A minibinder against an L-selectin-like protein from Diabrotica

The starting design is an 85-residue minibinder that lays two helices across its target, an L-selectin-like protein from Diabrotica, possibly a single domain of it.

Target: MHSVYLVLAALIISVQSFEVPTNESTHNWFTIGDKKYYIRTDATSNFWGAAEFCASIYMKLLTVETEAENAAVLSVLESHTATETTKRCFWTSGNRLAESSNDWTWTWLTTGNKITFFDWGSGEPNNQEGDEECICMWNKKYYSQGSWDDEPCTNQKGAICES

Starting binder: MSDDEERERREFFREYREQLGRFAQNMAEALDEDVERLERLLAEAADGGDGGDDAVRRVERARRRVERRADLLEEQREFFARLPD

Predicted starting complex, target first:
């Protein structure tokens, strides 16, 4: 047993010591500052199914109040999905399901507040058919300006939950 | 789970249910506006004039919007009914 093997073992142990425990439900949990997040990668649902899933684990669909929060969540999302070979979008609570002629705005389902910070991808929102009423967040691609996309609420996506 | 954690979870869902109830009411009000718009478009199409095919397309888009948003409101009510206590 030589020092090279001990150094490699120490590096492996060090990496494992700083990682979240690795089972499917545990490795999907993240903490950013004092706030907890869950990224659902193992199943898909429509917008309401995503909201129901988050509630089932005592959480809510993601809101994004600041550019700093957006960047942090995106960084975690990119890391967590780095080995995936296909581009994926994950439901947030962002929607315009209550849009009206007097108050047509994007809102967060989770808080009921109007959305004031946006990170739309290139060409988004693009609701030419009038059926793209929910916001999902892409795992970042190498050439996107922003990570948000409007999509039909019926589309099957992953989910991002917050505490 | 401690008694404090259980109390915090109940308060969380009580507040969330109140918020979701207001949201559902806003969705229903928006749907009422969509229905009123559809009714106006139908009346305009019945008055005739030069917009025949365009009038039909506007009515069809408005009808699909009403149907889609009614379905989404029903799904919201089903989600609400399944929330944890």
């Amino acid at each position: 047993m030589h020092s090279v093997y001990l150094v490699l073992a120490a590096l492996i142990i060090s990496v494992q010591s700083f990682e979240v425990p690795t089972n499917e439900s545990t490795h999907n949990w993240f903490t950013i500052g004092d706030k907890k997040y869950y990224i659902r990668t193992d199943a898909t649902s429509n917008f309401w199914g995503a909201a129901e899933f988050c509630a089932s684990i005592y959480m809510k669909l993601l809101t994004v109040e600041t550019e700093a929060e957006n960047a942090a969540v995106l960084s975690v999302l990119e890391s967590h999905t780095a080995t995936e070979t296909t581009k994926r979008c994950f439901w947030t609570s962002g929607n315009r399901l209550a849009e009206s002629s007097n108050d047509w705005t994007w809102t967060w389902l989770t808080t009921g507040n109007k959305i004031t910070f946006f990170d739309w991808g290139s060409g988004e929102p693009n609701n030419q058919e009038g059926d793209e009423e929910c916001i999902c967040m892409w795992n970042k691609k190498y050439y996107s300006q922003g990570s948000w996309d409007d999509e039909p609420c019926t589309n099957q996506k992953g989910a991002i939950c917050e505490s | 789970m401690s008694d404090d954690e259980e109390r915090e979870r109940r308060e969380f869902f009580r507040e969330y249910r109140e918020q979701l109830g207001r949201f559902a009411q806003n969705m229903a009000e928006a749907l009422d506006e969509d229905v009123e718009r559809l009714e106006r478009l139908l009346a305009e199409a019945a008055d005739g004039g030069d917009g025949g095919d365009d009038a039909v397309r506007r009515v069809e888009r408005a009808r699909r919007r009403v149907e889609r948003r009614a379905d989404l409101l029903e799904e919201q009510r089903e989600f609400f009914a399944r929330l944890p206590d």

Helix 1 runs from target A55, Y58 and K60, past L109, to the loop spanning N95 to S100. Helix 2 covers target W48 and forms salt bridges with E52 and E133. Every structure and binding effect here, however plausible, is computed rather than measured. Mutations are always in the binder, and each mutant is compared with the baseline, the best design so far.

1. What does M27Q do, given that the methionine touches target W48, L97 and A98? Prediction: it destabilizes the complex. Glutamine keeps only A98, and binder R69 loses its salt bridge to target E133. A polar amide probably covers this hydrophobic patch less well.

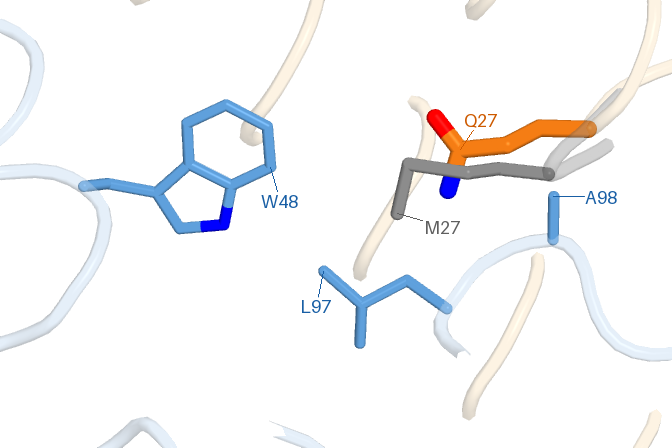
M27Q beside target W48, L97 and A98, with the old side chain gray, the new one orange and target residues blue. Only one of the repeated predictions is pictured each time, with dashes for its possible hydrogen bonds; the discussion ignores those that don't recur across predictions.

2. How about Q19H+R65I+R69P? Q19 hydrogen-bonds to the target backbone at L109, R65 grazes the surface, and R69 engages target L97, E99 and E133. Prediction: the mutant ranks far worse, with no reliable placement. Proline removes arginine's polar contacts and could distort helix 2, though no mutation is isolated.

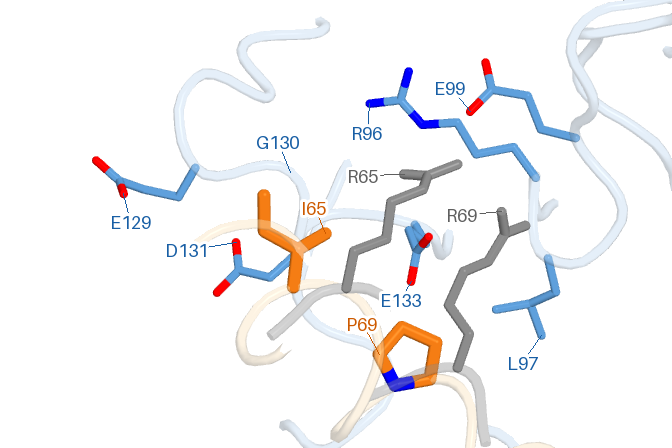
R69P and R65I overlaid on the earlier pose, near target L97, E99 and E133.

3. F13 rests against target A55 and Y58. What follows from F13K? Prediction: the modelled interface deteriorates. Lysine retains Y58 but loses A55, suggesting that a broad ring fills this site better than a flexible, charged chain.

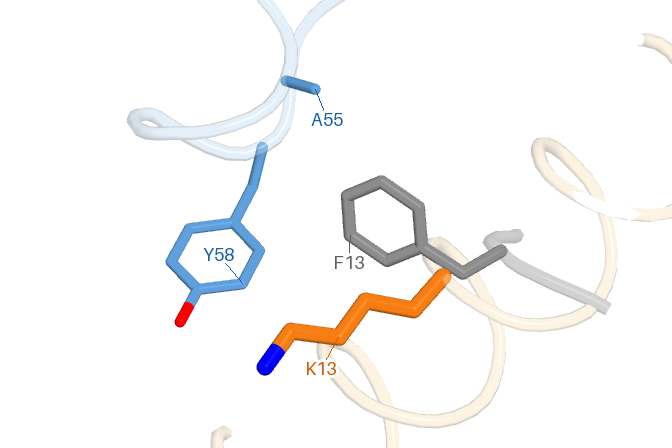
F13K with target A55 and Y58.

4. And F13R+F23W+A30N? Besides F13's site, this involves F23, nestled among target W48, N95, L97 and L109, and A30, against target A98. Prediction: strongly unfavorable, with no dependable binding mode. Charge at 13 or crowding at 23 could contribute, but the effects cannot be separated.

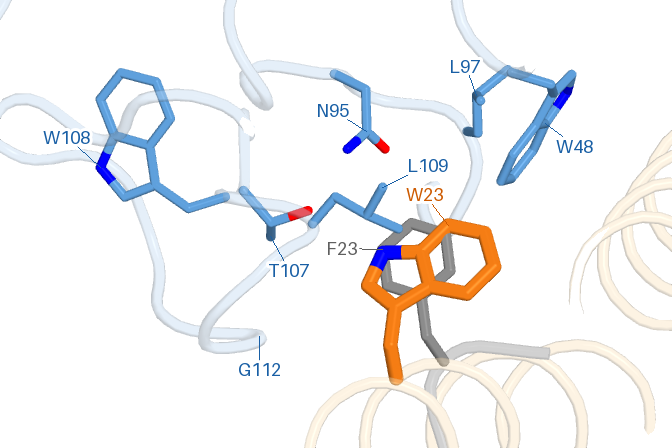
F23W amid target W48, N95, L97 and L109.

5. L20 meets target L109. What happens with the larger ring of L20F? Prediction: the mutant ranks worse. Phenylalanine also reaches target W48, but the binder's Q19 leaves T111 and its R69 loses the E133 salt bridge. The added bulk may nudge neighbors out of position.

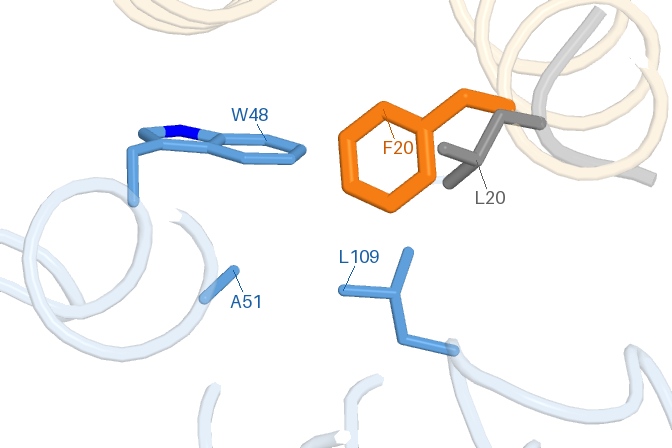
L20F with target W48, A51 and L109.

6. What of Y16H+F23A+Q76F, where Y16 touches target K60, F23 fills the site beside L109, and Q76 lies against W48? Prediction: the ranking is essentially unchanged, so the baseline stays. A23 gives up nearly all contact, while F76 spans target W48 and L109 and H16 adds T110. The new ring on helix 2 may compensate for the one removed from helix 1.

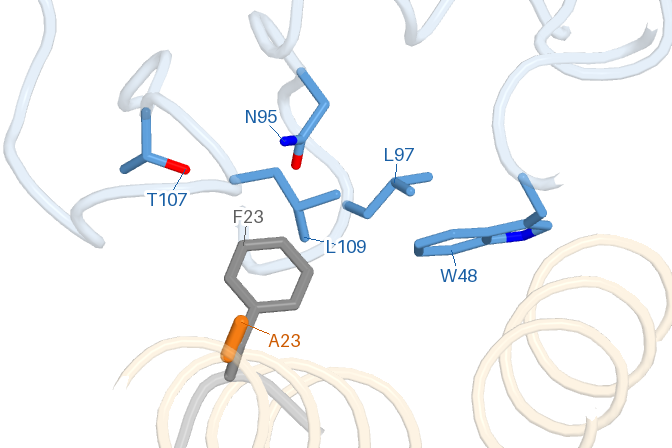
F23A with target W48, N95, L97 and L109.

7. F12 lies across target Y58, M59 and K60. How does F12P fare? Prediction: it is about neutral and is not kept. The ring's packing gives way to a backbone hydrogen bond with K60, and binder Y16 gains target T110. These may offset the loss, although such tolerance of a helical proline is surprising.

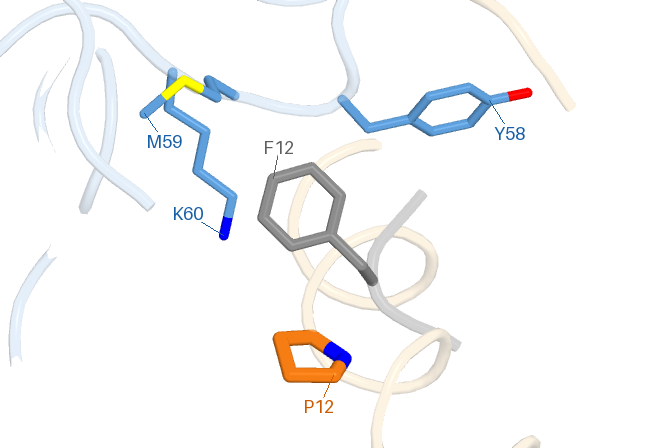
F12P with target Y58, M59 and K60.

8. What comes of F23S+N26V+Q76L? F23 and Q76 both touch target W48, while N26 only brushes A98. Prediction: the complex is destabilized. The binder shifts, with S23 hydrogen-bonding to the target's L109 backbone, V26 meeting A98 and L76 staying on W48. Unlike F76, leucine does not reach L109, so the space F23 vacates may go unfilled.

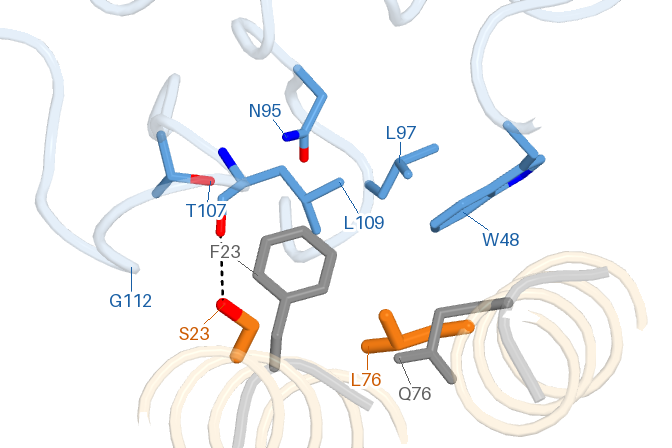
F23S and Q76L near target W48, L97 and L109.

9. Where does F23Y+A30L+E33R lead, with F23 in its largely hydrophobic site, A30 on target A98 and E33 on S100? Prediction: the combination is unfavorable. Y23 hydrogen-bonds to target N95 and T107 but leaves W48 and L97. L30 adds E99, R33 scarcely reaches S100, and binder R69 loses its E133 salt bridge. The new bonds apparently fail to repay these losses.

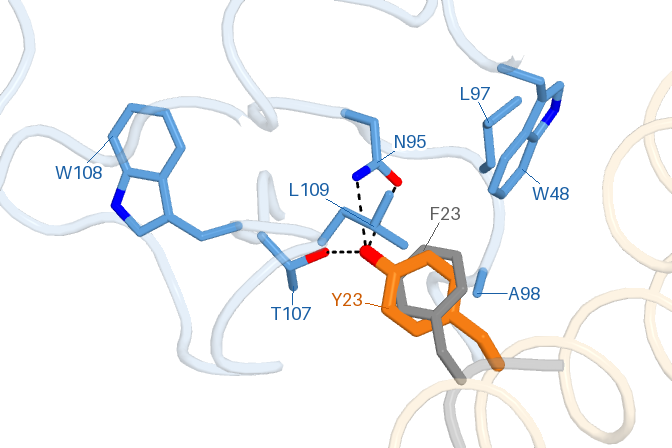
F23Y with target W48, N95, L97 and T107.

10. R9 leans on target Y58. Does R9K make a difference? Prediction: the ranking hardly moves, and arginine stays. Lysine makes the same contact, so either long, basic side chain seems adequate.

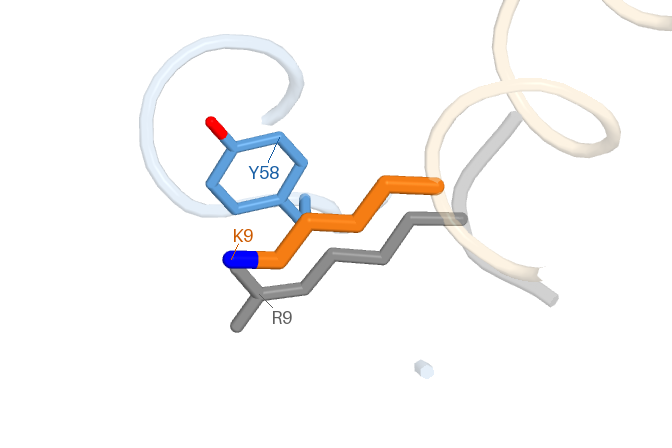
R9K beside target Y58.

11. E75 sits against target W48. What is the effect of E75L? Prediction: the complex is stabilized, and this mutant becomes the baseline. L75 keeps the contact and binder L72 joins it, while binder M27 leaves W48 and D34 gains hydrogen bonds to target S101. Leucine probably suits the indole ring better than a carboxylate, which is costly to shield from water.

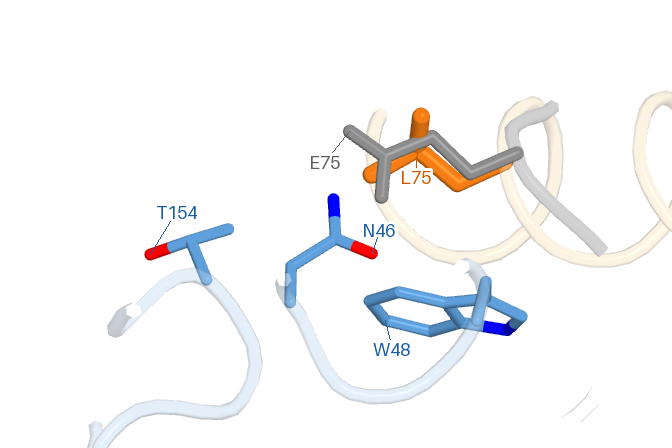
E75L with target N46, W48 and T154.

12. M27 now touches target L97 and A98. What does M27F bring? Prediction: no appreciable change, so it is not adopted. F27 contacts only L97, and target W48 gains binder F23 but loses its packing with L72 and its hydrogen bond with Q76. The exchanges seem to cancel.

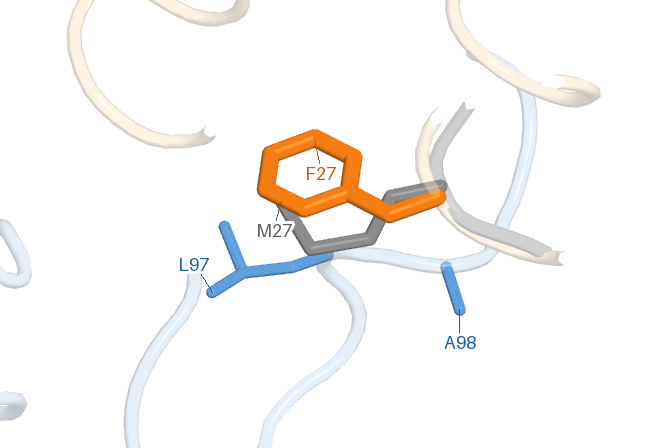
M27F with target L97 and A98.

13. What about Y16V+E33Q+L72F, given that Y16 touches target K60, E33 hydrogen-bonds to S100 and L72 contacts W48? Prediction: the modelled interface deteriorates. V16 makes no lasting contact, Q33 loses the hydrogen bond, and F72 trades W48 for target L97, C153 and T154. Binder Q19 and L20 also lose contacts with target L109. Any of these might be responsible.

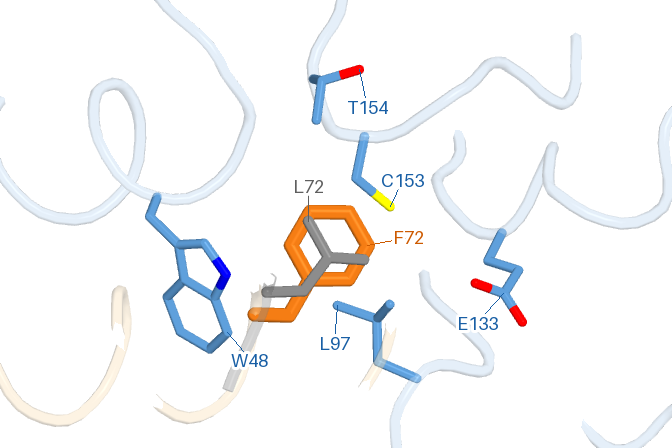
L72F with target W48, L97, C153 and T154, the old binder overlaid on the new pose.

14. How does F13Y+M27Q+R65Y compare? F13 covers target A55 and Y58, M27 touches L97 and A98, and R65 now meets S101 and pairs with E133. Prediction: it ranks better, and all three mutations enter the baseline. Y13 keeps the ring contacts and adds a hydrogen bond to the target's A55 backbone, a plausible but unisolated benefit. Q27 holds L97, and Y65 holds S101 without the salt bridge. M27Q, unfavorable earlier, may cost less now that this position no longer covers W48.

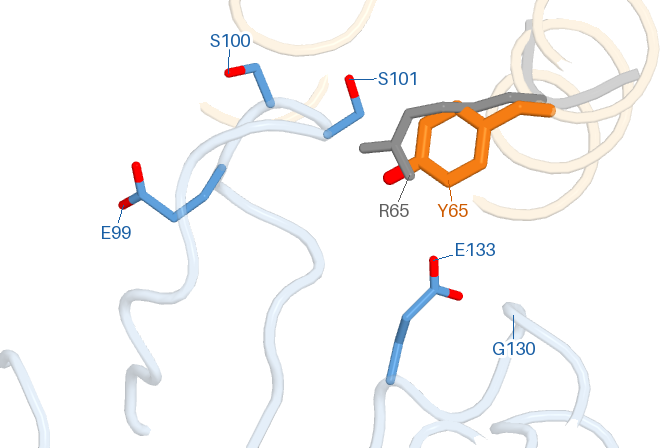
R65Y with target E99, S100, S101 and E133.

15. What follows from Y13S+Q27R+A30L, with Y13 on target A55 and Y58, Q27 on L97, and A30 now against E99 and S100? Prediction: the complex is greatly destabilized, and the binder's position is uncertain. Losing the ring at 13 or crowding the target loop could explain it.

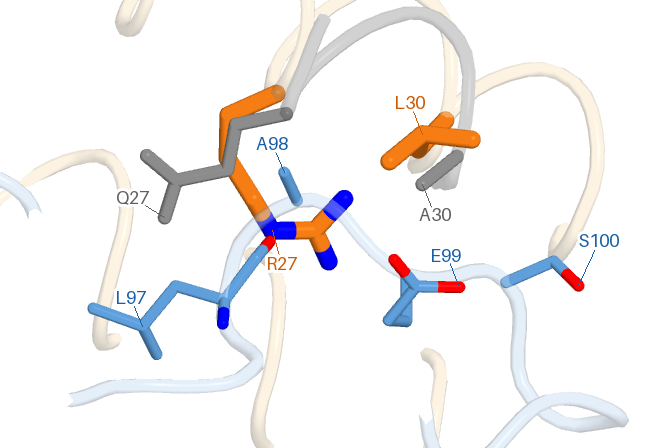
A30L and Q27R beside target L97, A98, E99 and S100.

16. And R9Y+N26T+R82I? R9 now hydrogen-bonds to target Y58, N26 skims A98, and R82 forms a salt bridge with E52. Prediction: the mutant ranks far worse, without a trustworthy docked arrangement. Isoleucine cannot pair with E52, and removing both arginines may loosen this end of the interface, but their individual roles are unresolved.

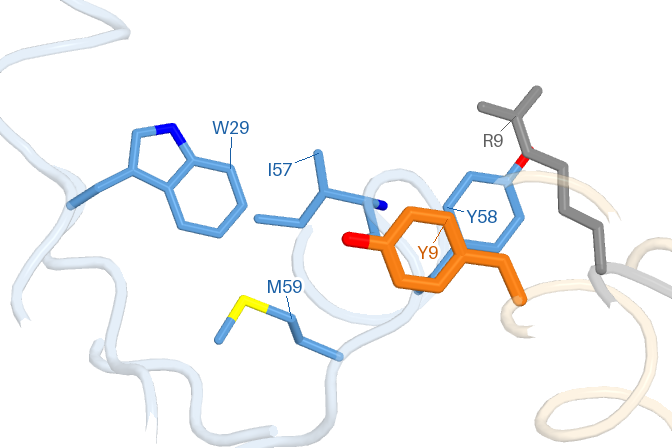
R9Y overlaid on the earlier pose, near target W29, I57, Y58 and M59.

The best design is mutant 14, carrying F13Y+M27Q+R65Y+E75L. It ranks far better than the start, and its interface is predicted with confidence.

Final binder: MSDDEERERREFYREYREQLGRFAQNQAEALDEDVERLERLLAEAADGGDGGDDAVRRVERARRYVERRADLLELQREFFARLPD

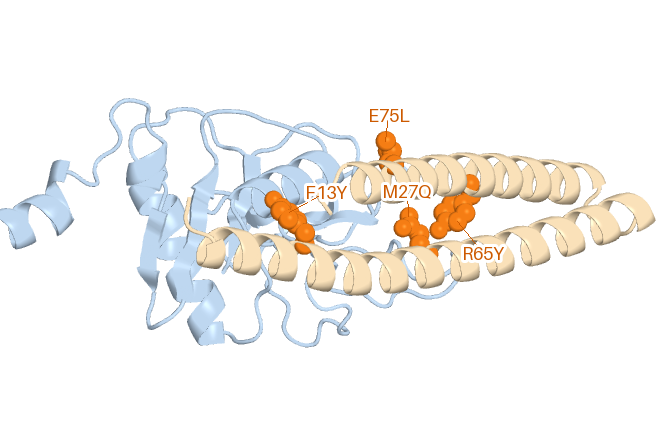
The final complex, with the target pale blue, the binder pale orange and side chains that differ from the start as orange spheres.

What does this target want? The predictions favor nonpolar cover for its W48, most clearly leucine at binder position 75, alongside L72 and F79. They favor an aromatic ring at 13 against target A55 and Y58, leucine at 20 against L109, and phenylalanine at 23, whose removal is tolerated only in a mutant with a ring at 76.

Around this core, the favored design keeps binder R68 and R69 paired with target E133, R82 with E52, and polar E33 and D34 at S100 and S101. Binder position 9 accepts arginine or lysine, 12 is unexpectedly tolerant, and 27 depends on context. The predictions argue against lysine at 13 and extra bulk at 20. Less certainly, since these changes come only in combinations, they also disfavor enlarging A30 or F23 and replacing R69 or R82.